Designing a nanobody against an enterococcal BRCT domain-containing protein

A lysine stands on a helix of the target, a BRCT domain-containing protein from Enterococcus, offering a positive charge beside a patch of nonpolar side chains. The binder is a nanobody, numbered sequentially along its chain. All structures and binding effects here are computed estimates that only experiments could confirm.

Target sequence: MNFFVWLLNQSFLMFIRLVQNRGDFYVRKEREFVVFTGSLSSMTRKRAQALVTGVGWNVQHAVTKQTTLLVVGYRQTKLTDPLDQSRKKLTALALKCEGQKLQLISEKEFLLKIKESIDQLYQNVI

Starting nanobody: QVQLQESGGGLVQAGGSLRLSCAASGNTFLLQFMGWYRQAPGKEREFVAAIADDGNTHYADSVKGRFTISRDNAKNTVYLQMNSLKPEDTAVYYCASLIGDYWGQGTQVTVSS

Predicted structure:
């Protein structure tokens, strides 16, 4: 007699888990705050920043308490203040150590995150 | 990709010292920022110390003045010198590459009263 009630409860619990997973996925992937340091090998900083804004993320020019990604590129020996690059890296480390959800990532990891965001946009096209 | 192997953990009495080592290999670009984290049972992993490729260091407040991070570029090895150890320092200590968040297997440090 209670078998149908038990079966309905199992289906309802499974549905709730699916909805919760999709909601968490959606909320957490829509906003990154991105700082660049050093040079990229694949493109200009201006083009990389355009990709950031293109996927709905935010560009920052200094590491702040809002920053979620620091993209670490290669050092340019003649055109970049080496002390400024060190300050961005150290500030990002300090904030990460204080519990801020901030990742230091390579150019490849940056491009992968952009690709993943575009893949999500693709999946959302009706 | 990187491989990280910790060593030097063990049992030590309060007030004693230990030196942890982390042998690193792989993409040297990813080894620019190295660090140590620790995790006590039932607690979240917490930051201990970091060292950048330019020699700058950063320490958690709980270990400042007692712990020293250093690196030997010829051996691709990072060290954590731990002095004046307390029972609160008991944890599994992990070496990390902070670009891309690569982790070693961990080494147990136990500080007895």
């Amino acid at each position: 007699m209670n078998f149908f009630v038990w079966l309905l409860n199992q289906s309802f619990l499974m549905f709730i888990r699916l909805v919760q997973n999709r909601g968490d996925f959606y909320v957490r992937k829509e906003r990154e705050f991105v700082v660049f340091t050093g040079s990229l090998s694949s493109m200009t900083r201006k083009r990389a920043q355009a990709l950031v804004t293109g996927v709905g993320w935010n560009v920052q020019h200094a590491v702040t308490k809002q920053t979620t990604l620091l993209v670490v590129g290669y050092r340019q020996t003649k055109l970049t203040d080496p002390l400024d690059q060190s300050r961005k890296k150290l500030t990002a480390l300090a904030l990460k150590c204080e519990g801020q959800k901030l990742q230091l990532i390579s150019e490849k990891e940056f491009l992968l995150k952009i690709k993943e965001s575009i893949d999500q946009l693709y999946q959302n096209v009706i | 990709q990187v491989q990280l192997q910790e060593s030097g953990g063990g049992l030590v009495q309060a007030g004693g010292s230990l030196r942890l080592s982390c042998a690193a290999s792989g993409n040297t670009f990813l080894l620019q920022f190295m660090g140590w984290y620790r995790q006590a049972p039932g607690k979240e992993r917490e930051f201990v110390a970091a060292i950048a490729d330019d020699g700058n260091t950063h320490y958690a407040d709980s270990v400042k003045g007692r712990f020293t991070i250093s690196r030997d570029n010829a051996k691709n090895t990072v060290y954590l010198q731990m002095n004046s150890l307390k029972p609160e320092d008991t944890a599994v200590y992990y070496c990390a590459s902070l670009i891309g968040d690569y982790w070693g297997q961990g080494t147990q440090v136990t500080v007895s009263s």

The site includes a helix running from Ser86 past that lysine, Lys89, to Cys97, together with strand and loop residues from Val72 to Arg75 and Leu104 to Ser106. Each step modifies the parent, meaning the best design so far, and is compared with it.

Step 1. D53E and H58F are made together in CDR2, where Asp53 grazes the target's Arg75 and Lys89, and His58 rests on its Ala94. Predicted binding is improved, and both substitutions carry forward. Glu53 finds no steady partner, while Phe58 covers the target's Leu93, Ala94 and Cys97. A nonpolar ring plausibly suits this helix face, though neither substitution is tested alone.

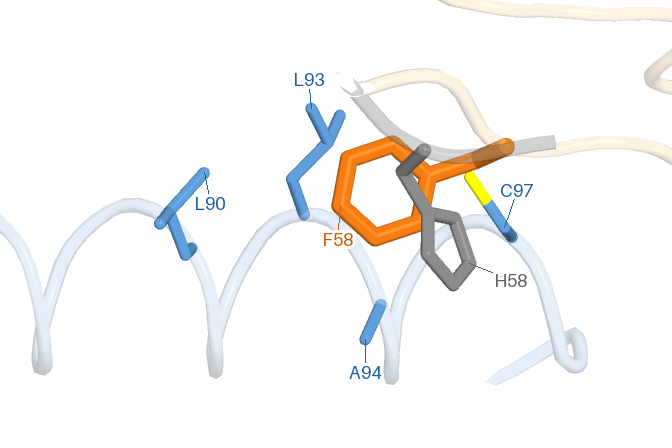
H58F near the target's Leu90, Leu93, Ala94 and Cys97, with the old side chain gray, the new one orange and target residues blue. Only one of the repeated predictions is pictured each time, with dashes for its possible hydrogen bonds; some don't hold up in repeat predictions, and the text doesn't count them.

Step 2. F29V shrinks a CDR1 side chain that lies against the target's Val72, Gly73, Tyr74 and Ser106. The calculation disfavors it, so the parent stays. Val29 reaches only Val72, and in this parent a new salt bridge from the binder's Glu53 to the target's Arg75 apparently fails to compensate.

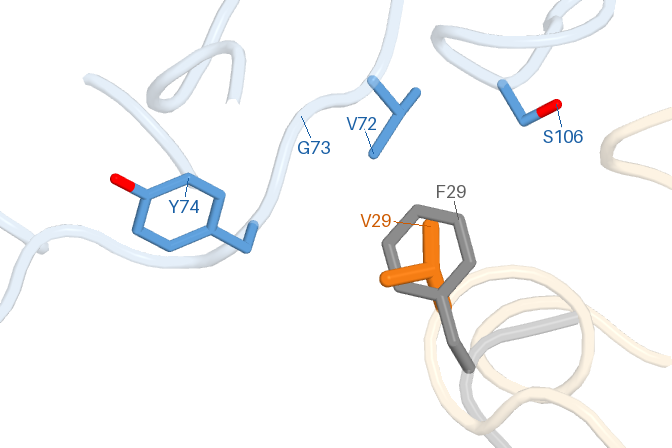
F29V beside the target's Val72, Gly73, Tyr74 and Ser106.

Step 3. D101S removes a CDR3 carboxylate that forms a salt bridge with the target's Lys96 and a hydrogen bond with its Gln103. This is predicted to be harmful. Serine, short and uncharged, holds no steady contact, suggesting that the charge pair matters.

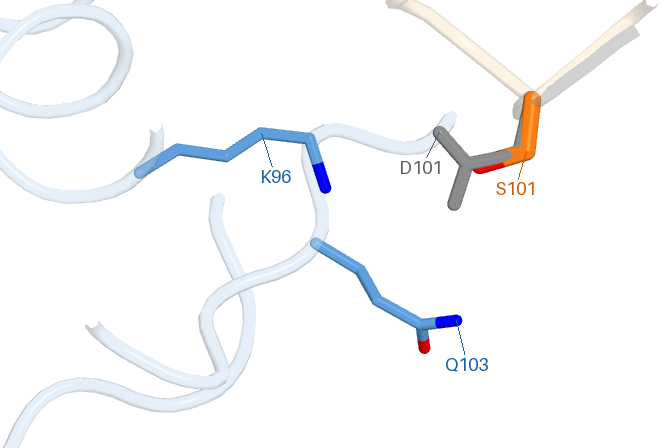
D101S with the target's Lys96 and Gln103.

Step 4. A52I enlarges a CDR2 residue that just brushes the target's Leu90. The modelled interface deteriorates. Ile52 does settle against Leu90, but the binder's Asn56 loses that leucine and its Phe33 loses the target's Leu93. The branched side chain may crowd its neighbors.

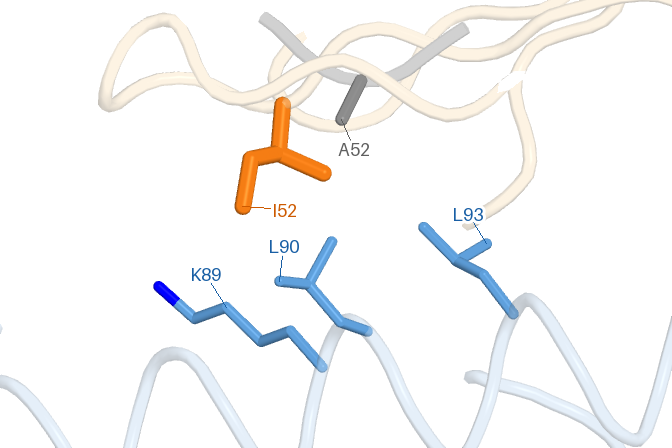
A52I near the target's Lys89, Leu90 and Leu93.

Step 5. F58D puts an acid in place of the binder's ring over the target's Leu93, Ala94 and Cys97. Predicted binding is sharply reduced. No reliable pose emerges, probably because a carboxylate would give up water here without gaining a polar partner.

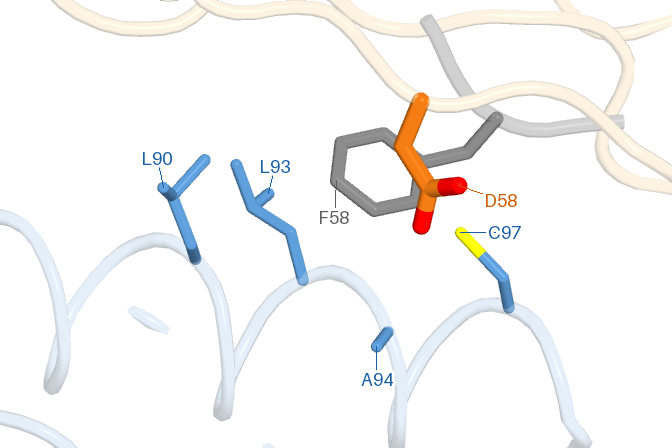
F58D at the target's Leu90, Leu93, Ala94 and Cys97.

Step 6. A50G deletes a CDR2 methyl group in marginal contact with the target's Leu93 and Cys97. It is strongly disfavored by the calculation. Gly50 makes no lasting contact, but so small a loss hardly explains the result; a cavity or a looser backbone may contribute.

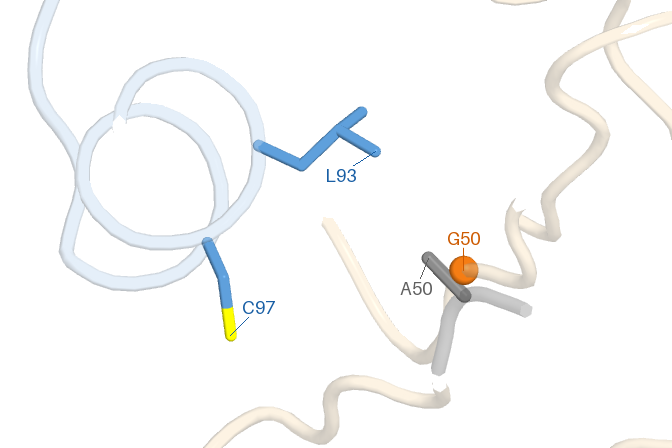
A50G with the target's Leu93 and Cys97.

Step 7. Q32K replaces the CDR1 glutamine that hydrogen-bonds to the target's Lys89. The substitution is predicted to be very harmful, and the binder cannot be placed with confidence. Lysine cannot accept that hydrogen bond and would likely repel Lys89.

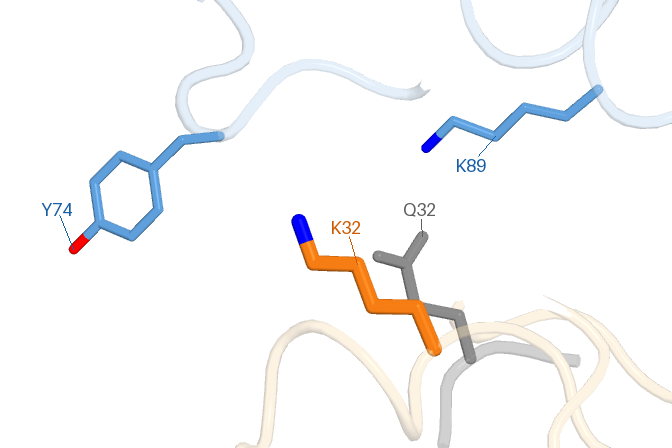
Q32K near the target's Tyr74 and Lys89.

Step 8. A52D returns to the binder's alanine at the fringe of the target's Leu90. The modelled interface improves, and this design becomes the parent. Asp52 hydrogen-bonds to the target's Ser86, while the binder's Glu53 pairs with Lys89, its Phe33 gains Leu90 and its framework Phe47 gains Leu93. The binder's Asn56, Phe58 and Ile99 lose the target's Leu90, Cys97 and Leu104, respectively. Compared with isoleucine, an acid seems better matched to this polar end of the helix.

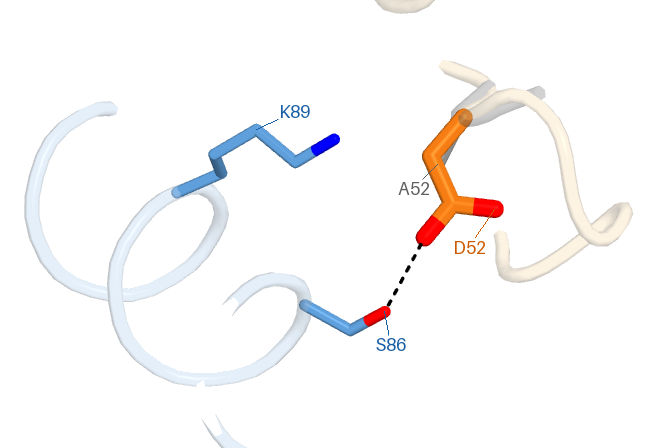
A52D with the target's Ser86 and Lys89, the old binder laid onto the new pose.

Step 9. F33W enlarges the CDR1 ring nestled among the target's Lys89, Leu90, Leu93 and Leu104. Predicted binding is greatly reduced. Trp33 keeps these contacts except Leu90, but the binder's Gln32 and Asp52 lose their hydrogen bonds to Lys89 and Ser86, and its Phe58 leaves Ala94. The larger ring probably pries the surfaces apart.

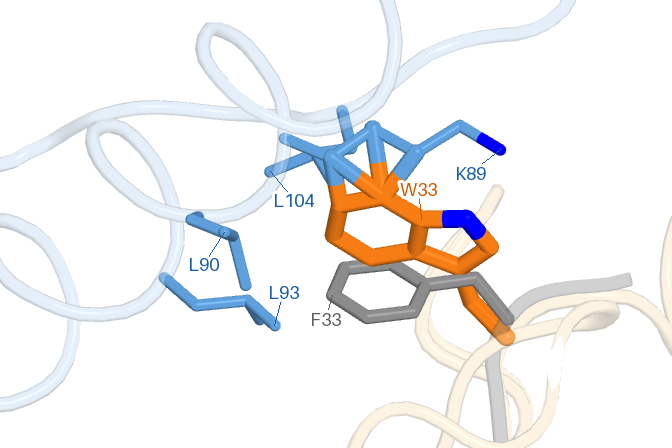
F33W among the target's Lys89, Leu90, Leu93 and Leu104.

Step 10. F29V is tried in the parent containing Asp52, where Phe29 still touches the target's Val72, Gly73, Tyr74 and Ser106. The calculation favors it, and it is kept. Val29 retains all but Ser106, the binder's Gln32 adds a hydrogen bond to the Gly73 backbone, and its Glu53 leans against the target's Arg75. Since only Asp52 separates this design from that of step 2, the value of valine appears to depend on how CDR2 sits.

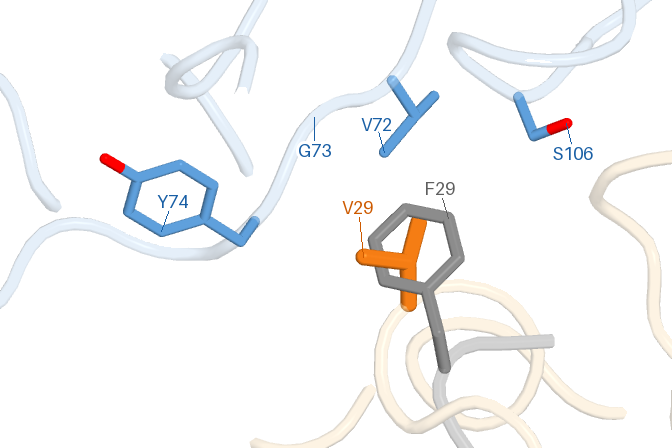
F29V against the target's Val72, Gly73, Tyr74 and Ser106.

Step 11. V29N and N56M alter the binder's valine on the target's Val72, Gly73 and Tyr74, and its asparagine hydrogen-bonded to Ser86. Predicted binding is essentially unchanged, and the parent is retained. Asn29 touches only Tyr74, while Met56 lies along Ser86 and Leu90. The binder's Asp52 gains a salt bridge to Lys89 as its Glu53 loses packing against Arg75. Gains and losses may cancel.

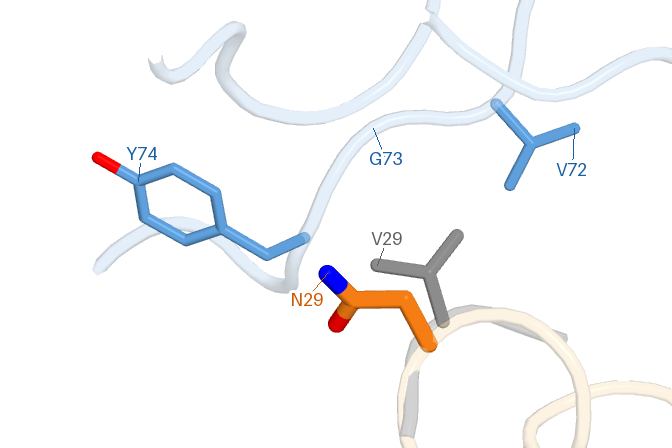
V29N beside the target's Val72, Gly73 and Tyr74.

Step 12. Q32F removes the binder's amide linking the target's Gly73 backbone and Lys89. The modelled interface deteriorates badly. Phe32 meets the target's Tyr74 but can make neither hydrogen bond, and the binder's Glu53 slips from its packing against Arg75. Aromatic contact seems a poor exchange for these polar links.

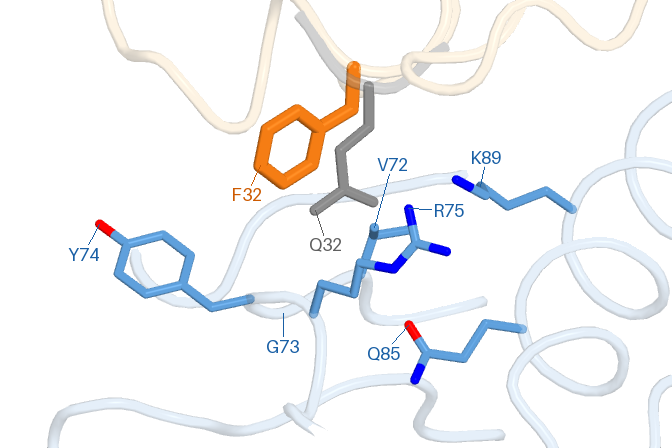
Q32F amid the target's Val72, Gly73, Tyr74, Arg75, Gln85 and Lys89.

Step 13. Q32M offers a side chain of similar length in place of the same glutamine, bonded to the target's Gly73 and Lys89. It is predicted to be harmful. Met32 only skims the surface, and the binder's Val29 loses Val72, although its Tyr102 gains a hydrogen bond to the target's Glu109. With lysine and phenylalanine also disfavored, the amide itself appears important.

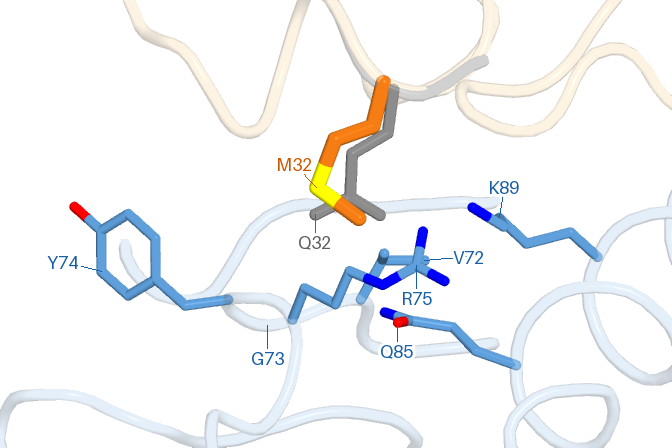
Q32M amid the target's Val72, Gly73, Tyr74, Arg75, Gln85 and Lys89.

Step 14. F33W is combined with D54Q. In the parent, Phe33 contacts the target's Lys89, Leu90, Leu93 and Leu104, and Asp54 forms a salt bridge with its Arg75. The pair is strongly disfavored by the calculation and yields no dependable pose. Tryptophan alone was damaging in an earlier parent, so the cost of losing this acid remains unknown.

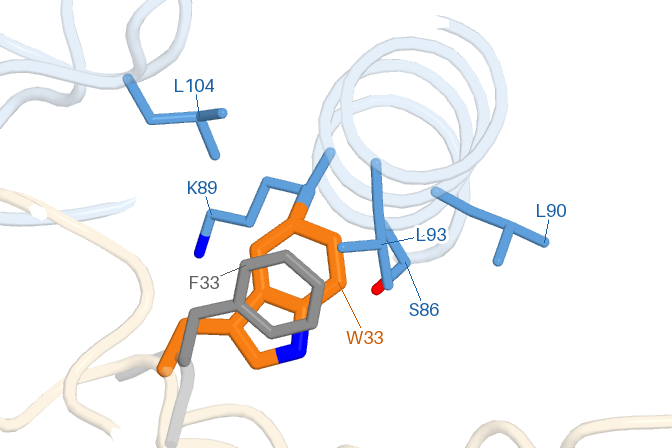
F33W near the target's Ser86, Lys89, Leu90, Leu93 and Leu104.

Step 15. F58L exchanges the binder's ring on the target's Leu93 and Ala94 for an aliphatic side chain. This is predicted to be harmless but no real gain, so Phe58 stays. Leu58 keeps the same partners, suggesting that nonpolar bulk matters more here than aromaticity.

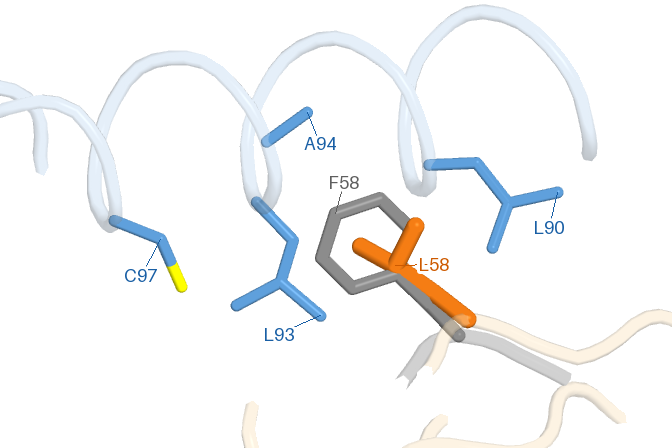
F58L over the target's Leu90, Leu93, Ala94 and Cys97.

Step 16. I99T changes the CDR3 isoleucine seated against the target's Val72, Ile105 and Ser106. Predicted binding is severely reduced, with no well-defined complex. Threonine keeps the branching but is smaller and polar, so it probably covers this largely nonpolar spot poorly.

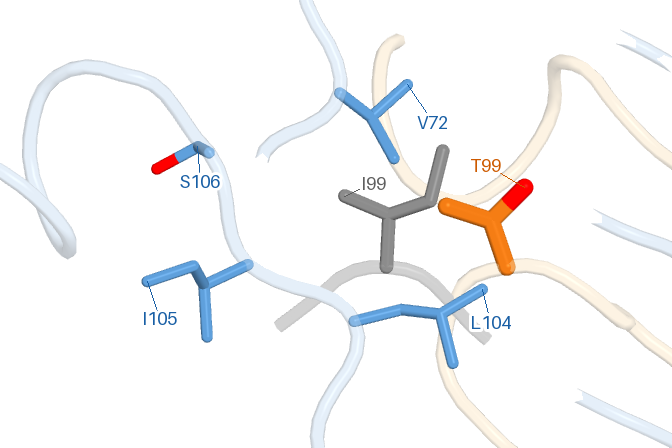
I99T by the target's Val72, Leu104, Ile105 and Ser106.

Step 17. L98Y and G100Y bring large rings into CDR3. Leu98 lightly touches the target's Leu93 and Leu104, while Gly100 hydrogen-bonds to Leu104, backbone to backbone. Together they are predicted to be very harmful, and the pose becomes uncertain. Either tyrosine could obstruct the close approach that the backbone bond requires.

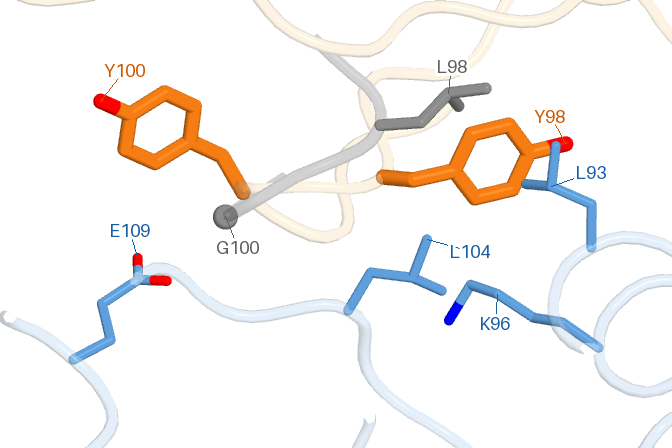
L98Y and G100Y near the target's Leu93, Lys96, Leu104 and Glu109.

Step 18. N56S shortens the CDR2 residue that hydrogen-bonds to the target's Ser86. The substitution is predicted to be helpful and is adopted. Ser56 preserves the bond, the binder's Asp54 trades its Arg75 salt bridge for a hydrogen bond to Ser86, and its Asp52 now lies against Lys89 and forms a salt bridge with it. The smaller side chain may let the loop close more snugly around the helix.

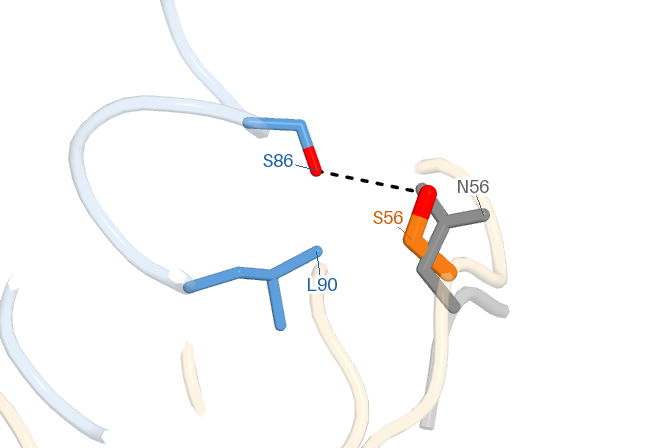
N56S with the target's Ser86 and Leu90.

The best design overall comes from step 18 and carries F29V, A52D, D53E, N56S and H58F. Its interface is modelled with confidence, and its predicted binding is greatly improved over the start.

Final nanobody: QVQLQESGGGLVQAGGSLRLSCAASGNTVLLQFMGWYRQAPGKEREFVAAIDEDGSTFYADSVKGRFTISRDNAKNTVYLQMNSLKPEDTAVYYCASLIGDYWGQGTQVTVSS

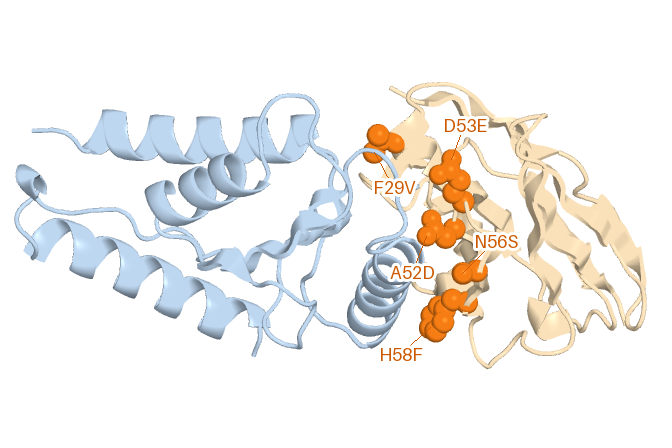
The whole final complex, with the target pale blue, the binder pale orange and side chains that differ from the start as orange spheres.

The predictions favor a binder that surrounds the target's Lys89 with complementary groups: glutamine at position 32, which also reaches the Gly73 backbone, phenylalanine at 33 and aspartate at 52. The binder's Asp52, Asp54 and Ser56 converge on the target's Ser86, with Glu53 paired to Arg75 nearby and Asp101 paired to Lys96 farther along the helix.

On the helix's nonpolar face, they favor the binder's Phe33, Ala50 and phenylalanine or leucine at 58, with Phe47 also in contact. Near the target's Val72, the binder's Ile99 is preferred, as is Val29 once Asp52 is present, while Gly100 supplies the backbone link to Leu104.

The calculation argues against losing the amide at binder position 32 or the acid at 101, and against tryptophan at 33, glycine at 50, isoleucine at 52, aspartate at 58, threonine at 99 and paired tyrosines at 98 and 100. A substitution rejected in one parent can still merit another try after the interface shifts.